How does a small helical protein grip a surface where greasy side chains lie among glutamines, charged groups and exposed backbone? It has to cover the nonpolar parts without stranding polar groups away from water. That is the problem Muconolactone Delta-isomerase from Acinetobacter baylyi poses for our 93-residue minibinder.

Target sequence: MLFQVRMDVHLPVSMPTDQANQIKSVEKAYSQELQRQGKWRHIWRITGQYSNISIFDVESNEELHTILQGLPLYPYMKIEVMALNRHPSSVRDDDS

Starting binder: SRRLLRRLYEKHRTALELVVVIPGEHFARQGASKAEIRKPFDNMVEGYAKGLAQAVADDAKAQGVIVSEKQLEAFKKALYKAFVKQANKFLAQ

A model of the two together, with the target as the first chain:
């Protein structure tokens, strides 16, 4: 099942830079593992913002929710989820 | 180099231990029970352990050291145990 997810990250200004970098390094490693598994299909920077647009390919809404809750930065995120279907005009195999 | 690999492992283990507490405190502040916090921890551990073990290997490779498959599995197992230990410590409070 395909989902578009928008994640907007708002770290507290009071968070020490060392701590923020440690959290970001763990989140990067977790995301890269899910990308290697094929569950996190795409991730793009939203230009000018500490935000991303991502495409997930997972078995269910429950699996997506579990993945998102497992992000170290989850407490600091505003998350928007949009379920996707393949469009009948699509020609690319990876639109499924 | 054993010293390099130990330093890289300890760096990632320290980061992992930090990020177990942050989600736990977030859920606790929202009124989640220990059982409700345990479930996310159980769901995260494999991905964190695998991801951080690969991050150790990637950092080592950037410094000219190749981590064997056996070493990678050892790092994964050690990080898995470190996560579980930290999660149990958090939930015991």
């Amino acid at each position: 099942m395909l989902f578009q997810v928008r994640m907007d990250v708002h770290l507290p200004v009071s968070m020490p830079t060392d701590q923020a970098n440690q959290i970001k390094s763990v989140e990067k490693a977790y995301s890269q593992e899910l990308q290697r598994q094929g569950k996190w299909r795409h991730i793009w920077r939203i230009t000018g913002q500490y935000s991303n647009i991502s495409i997930f390919d997972v078995e269910s809404n429950e699996e997506l929710h579990t993945i998102l809750q497992g992000l170290p930065l989850y407490p600091y995120m505003k998350i928007e989820v949009m379920a996707l279907n393949r469009h009948p005009s699509s020609v690319r195999d990876d639109d499924s | 180099s054993r010293r390099l690999l130990r330093r890289l492992y300890e760096k990632h283990r320290t980061a992992l231990e930090l990020v177990v507490v942050i989600p736990g405190e977030h859920f606790a502040r929202q009124g989640a029970s220990k059982a409700e916090i345990r479930k996310p921890f159980d769901n995260m551990v494999e991905g964190y352990a695998k991801g951080l073990a690969q991050a150790v290997a990637d950092d080592a490779k950037a410094q000219g050291v190749i981590v064997s498959e056996k070493q990678l599995e050892a790092f994964k197992k050690a990080l898995y145990k470190a996560f579980v230990k930290q999660a149990n410590k958090f939930l015991a409070q």

All structures and binding effects here are model predictions, and experiments might show otherwise. Target residues are called such; all others belong to the binder.

## Trial 1

Do A15I in helix 1 and K50A, L52W and Q54D in helix 2 improve predicted binding?

Result: No, they make it far worse. The binder adopts a different pose. Position 15 leaves target Q22 for target T66, Q69 and G70, while position 52 leaves target V26 and A29 for target Y74 and P75. Positions 50 and 54 lose their partners. The larger side chains may not fit the original arrangement, but no single replacement can be blamed.

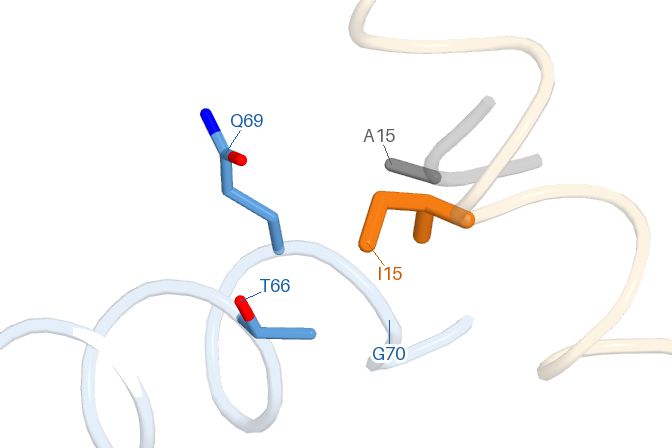
A15I near target T66, Q69 and G70, with the old binder overlaid on the new pose (old side chain gray, new orange, target residues blue). In every panel, a dashed line is a polar contact in that particular model; some don't hold up in repeat predictions, and the text doesn't count them.

## Trial 2

What is the predicted effect of K50R, in helix 2?

Result: Positive. Lysine rests against target E33; arginine keeps that contact and adds a salt bridge. Its broad, charged tip may meet the carboxylate more easily in this particular design. K50R is carried forward.

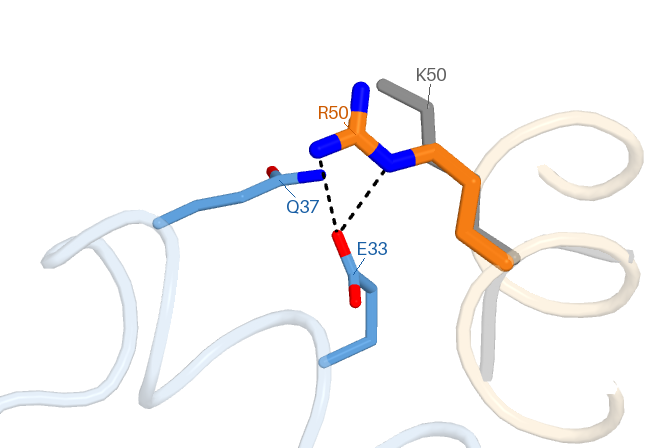
K50R with target E33 and Q37.

## Trial 3

Up, down or flat: where does N43S, in helix 2, send computed binding?

Result: Flat. Asparagine lies against target T66, which the shorter serine only grazes, and I22 loses target P75. Neither contact seems essential. N43 stays.

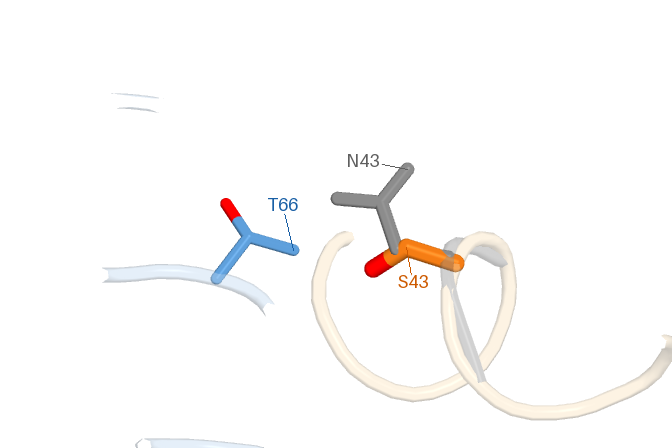
N43S beside target T66.

## Trial 4

Is predicted binding lower or higher after T14S in helix 1 and K39R, R50K and G51A in helix 2?

Result: Far lower. Locally, little looks amiss: S14 hydrogen-bonds to target Q22, K50 keeps the salt bridge, A51 meets target A29 and E33, and position 39 remains unengaged. Along helix 1, however, V19, I22 and H26 lose target I23, P75 and Y74, respectively. Those losses may outweigh the gains.

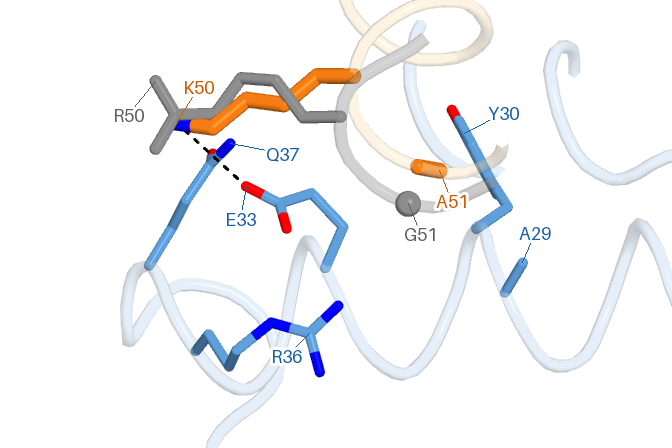
R50K and G51A with target A29, Y30, E33, R36 and Q37.

## Trial 5

Would T14K, R50A and Q54S be expected to bind any differently from the best design so far?

Result: Yes, far more weakly. A50 cannot form a salt bridge with target E33, S54 only brushes target R36, and K14 loses a faint contact with target Q22. Helix 1 also sheds contacts. A new salt bridge from D58 to target R36 apparently cannot compensate.

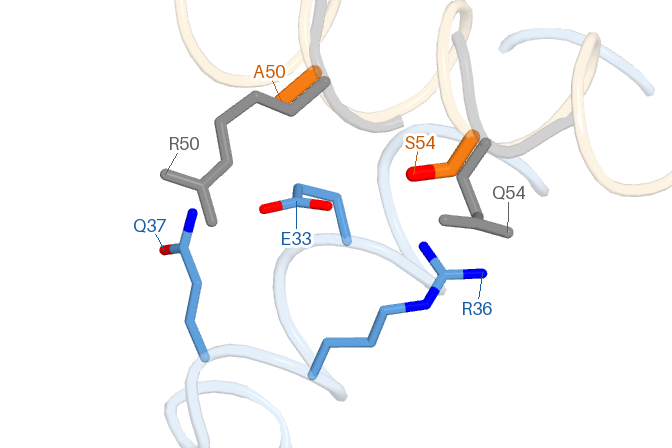
R50A and Q54S with target E33, R36 and Q37.

## Trial 6

Do H12Y and V19A in helix 1, together with G51A, improve modelled binding?

Result: No, they make it worse. V19 nestles among target I23, V26 and P72, whereas alanine no longer reaches target I23. Underfilling this nonpolar patch is a plausible cost, though it is not tested alone. Position 12 still skims target S25, and A51 presses on target A29 and E33.

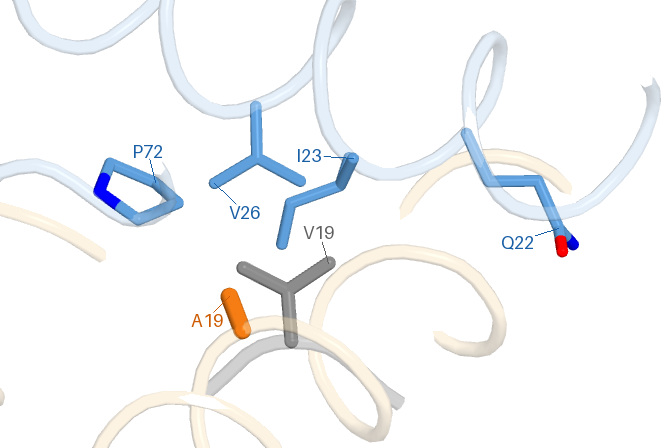
V19A with target Q22, I23, V26 and P72.

## Trial 7

What is the computed effect of K39S, R50A and G51A, all in helix 2?

Result: Negative, and strongly so. Position 39 has no steady partner either way. The salt bridge to target E33 disappears, A51 adds a methyl group against target A29 and E33, and A15 and V19 lose target Q22 and I23, respectively. Changing one helix seems to alter how its neighbour sits.

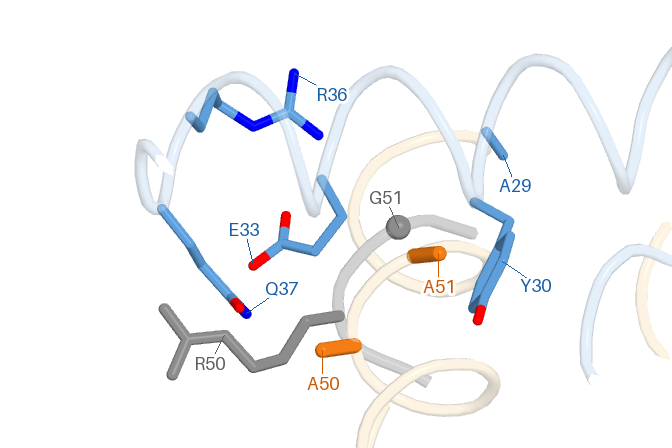
G51A and R50A with target A29, Y30, E33, R36 and Q37.

## Trial 8

Up, down or flat: how do I22M, H26F and F27Y in helix 1 and Y48T in helix 2 move predicted binding?

Result: Down, by a lot. Y48 covers target V26, Y30 and P72 and hydrogen-bonds to the backbone of target G70. Threonine scarcely reaches this patch and loses the bond. Meanwhile, M22 reaches target M15 and Q19, and the rings at 26 and 27 both leave target Y74. Either set of lost aromatic contacts could contribute.

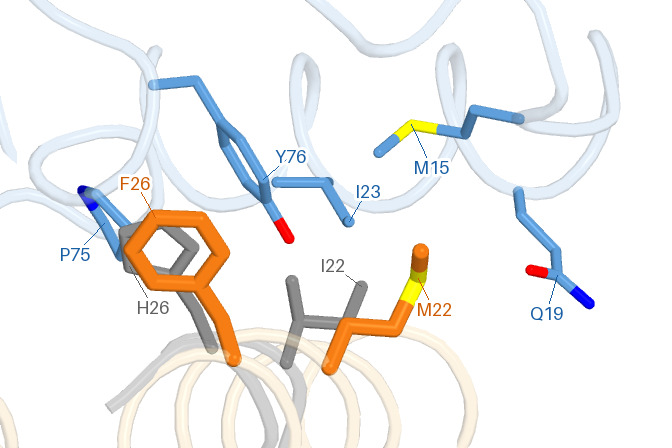
I22M and H26F with target M15, Q19, I23, P75 and Y76, the old binder overlaid on the new pose.

## Trial 9

Would Y48W alone change how the binder is predicted to hold the target?

Result: Yes, it holds far more weakly. Tryptophan keeps the hydrogen bond to target G70 and the contact with target Y30, but gives up target V26 and P72. V19 also loses target I23. A ring and a hydrogen-bond donor are apparently not enough; tyrosine's shape seems to matter.

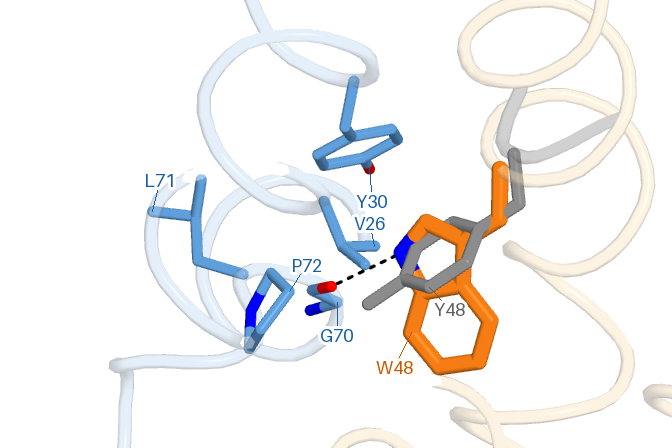
Y48W with target V26, Y30, G70, L71 and P72.

## Trial 10

Do H12Y, P40Q and N88D, in helices 1, 2 and 3 respectively, improve computed binding?

Result: Yes. Where proline has no steady contact, Q40 hydrogen-bonds to the backbone of target T66 and leans on target Q69. Y12 merely skims target S25, as histidine does, and position 88 remains off the interface. Q40 is the likeliest contributor, though this trial does not isolate it. All three are carried forward.

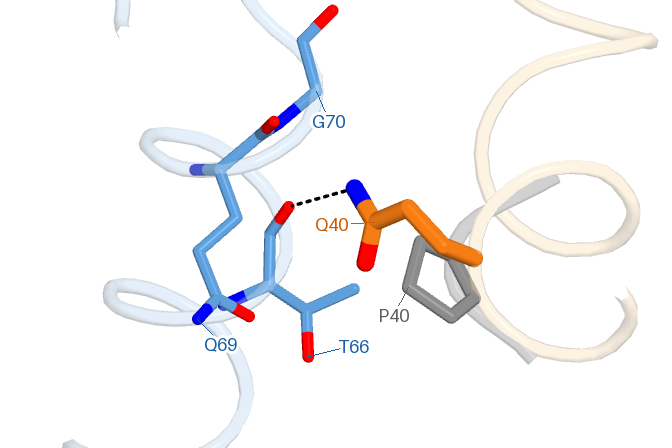
P40Q with target T66, Q69 and G70.

## Trial 11

What is the predicted effect of P23A, in helix 1, with R50A and G51A?

Result: Neutral. Position 23 loses its light touch on target Q69, G70 and L71, the salt bridge to target E33 goes, and Q40 disengages. New contacts may compensate: A51 meets target A29 and E33, and D58 pairs with target R36. The set is not kept.

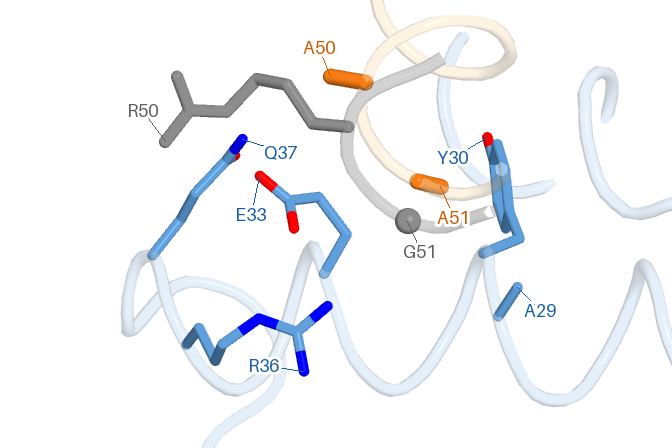
G51A and R50A with target A29, Y30, E33, R36 and Q37.

## Trial 12

Up, down or flat: what does E46D, in helix 2, do to modelled binding?

Result: Flat. Glutamate has no steady partner and aspartate only grazes target Q37, although V19 loses target P72. Keeping the same charge at the rim probably changes little. E46 stays.

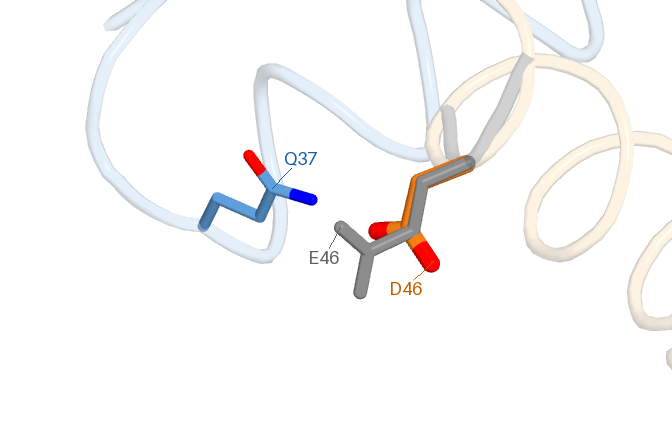
E46D beside target Q37.

## Trial 13

Is predicted binding lower or higher after L18M, V19F and F27H in helix 1 and M44Q in helix 2?

Result: Lower. H27 and Q44 gain hydrogen bonds to the backbone of target Q69 and G70, respectively. But M18 loses target Q19, and F19 trades target V26 and P72 for the polar target Q19 and Q22. Recall alanine at 19: both smaller and larger residues appear in weaker designs, suggesting that valine suits the space.

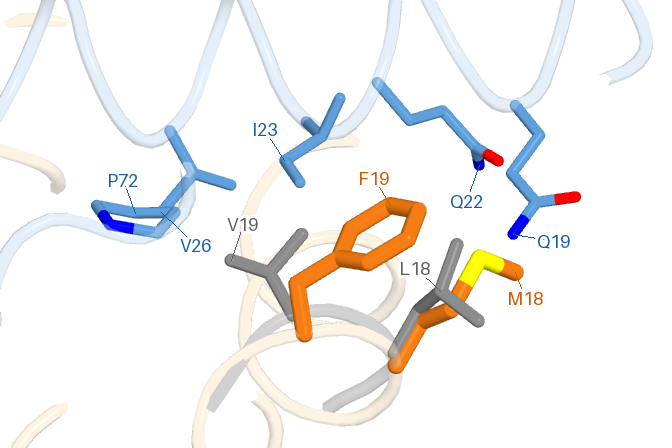
V19F and L18M with target Q19, Q22, I23, V26 and P72.

## Trial 14

Would Q40P be expected to bind any differently from the best design so far?

Result: Yes, far more weakly. Proline cannot donate the hydrogen bond to target T66 and hardly reaches target Q69. Farther away, A15, V19 and L52 lose target Q22, I23 and A29, respectively. This isolates position 40, though the cause could be the missing amide or proline's constraint on the helix.

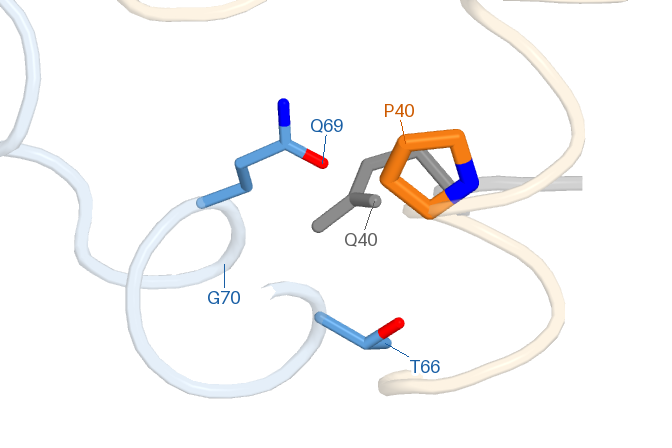
Q40P with target T66, Q69 and G70.

## Trial 15

Does R50K alone improve predicted binding?

Result: No, it is roughly neutral. Lysine still touches target E33, without the salt bridge. Arginine's earlier advantage thus seems to depend on the surrounding design, in a way the contacts do not explain. R50 stays.

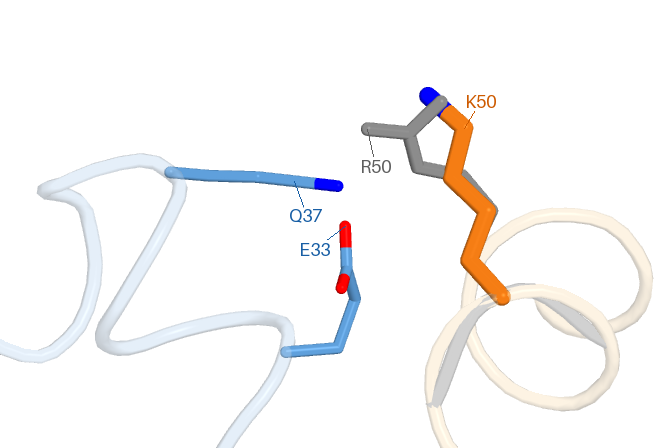
R50K with target E33 and Q37.

## Trial 16

What is the computed effect of T14K in helix 1, Q63E in helix 2 and S68T in the following loop?

Result: Negative. T14 only brushes target Q22, and none of the new side chains holds the target. Yet A15, V19 and I22 lose target Q22, I23 and P75, respectively. The effect is probably indirect.

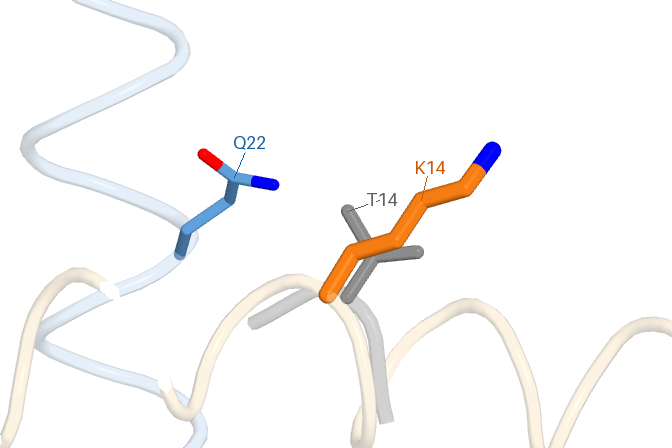
T14K beside target Q22.

## Trial 17

Up, down or flat: how do P23A in helix 1, I37L in helix 2, and E69P and L79F in helix 3 move predicted binding?

Result: Up. None of the new residues makes steady target contact. I22 shifts from target P75 to target Y76, and Q40 gives up its earlier contacts for a hydrogen bond to the backbone of target Q69. These contacts do not explain the gain; a better-supported binder fold is one possibility. All four are kept.

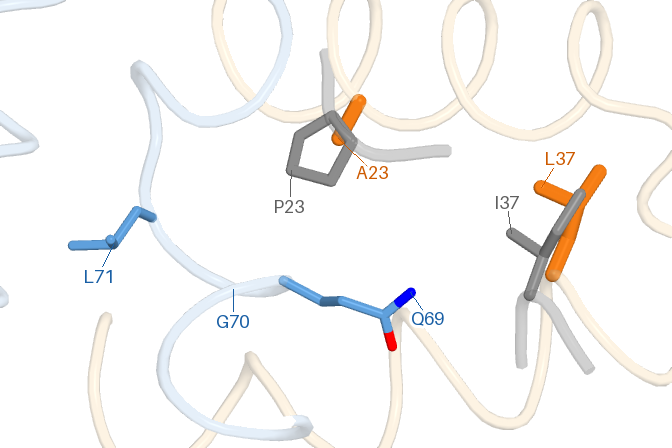
P23A and I37L with target Q69, G70 and L71.

## What does this target want?

The best design overall carries H12Y, P23A, I37L, P40Q, K50R, E69P, L79F and N88D, and is predicted to bind far better than the start.

Final binder: SRRLLRRLYEKYRTALELVVVIAGEHFARQGASKAELRKQFDNMVEGYARGLAQAVADDAKAQGVIVSPKQLEAFKKAFYKAFVKQADKFLAQ

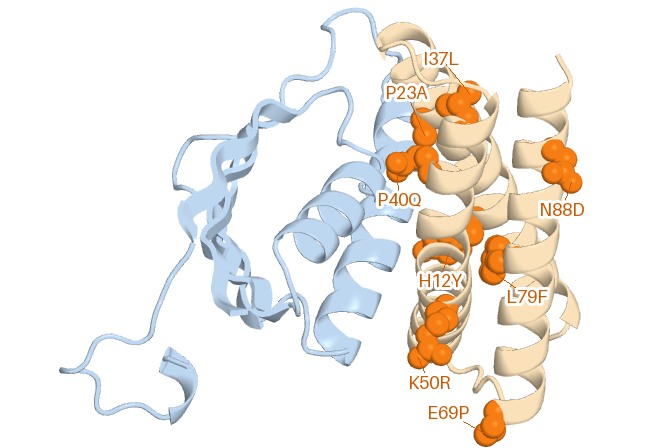
The final complex, with the target pale blue, the binder pale orange and side chains that differ from the start as orange spheres.

The predictions favor a closely fitted nonpolar centre: valine at 19 against target I23, V26 and P72, and tyrosine at 48 spanning target V26, Y30 and P72 while bonding to the backbone of target G70. Around them, they favor keeping small A15, aliphatic L18, I22 and L52, and the H26 and F27 rings by target Y74, although these are only tested in groups.

At the rim, they favor glutamine at 40, within reach of the target backbone. Arginine at 50, facing target E33, helps in one setting and is dispensable in another, while positions 43 and 46 tolerate the shorter polar residues tried.

They disfavor tryptophan at 48, proline at 40 and, less certainly, resizing position 19. Many weaker designs lose the contact between V19 and target I23, so the predictions favor adding polar contacts only where the central packing survives.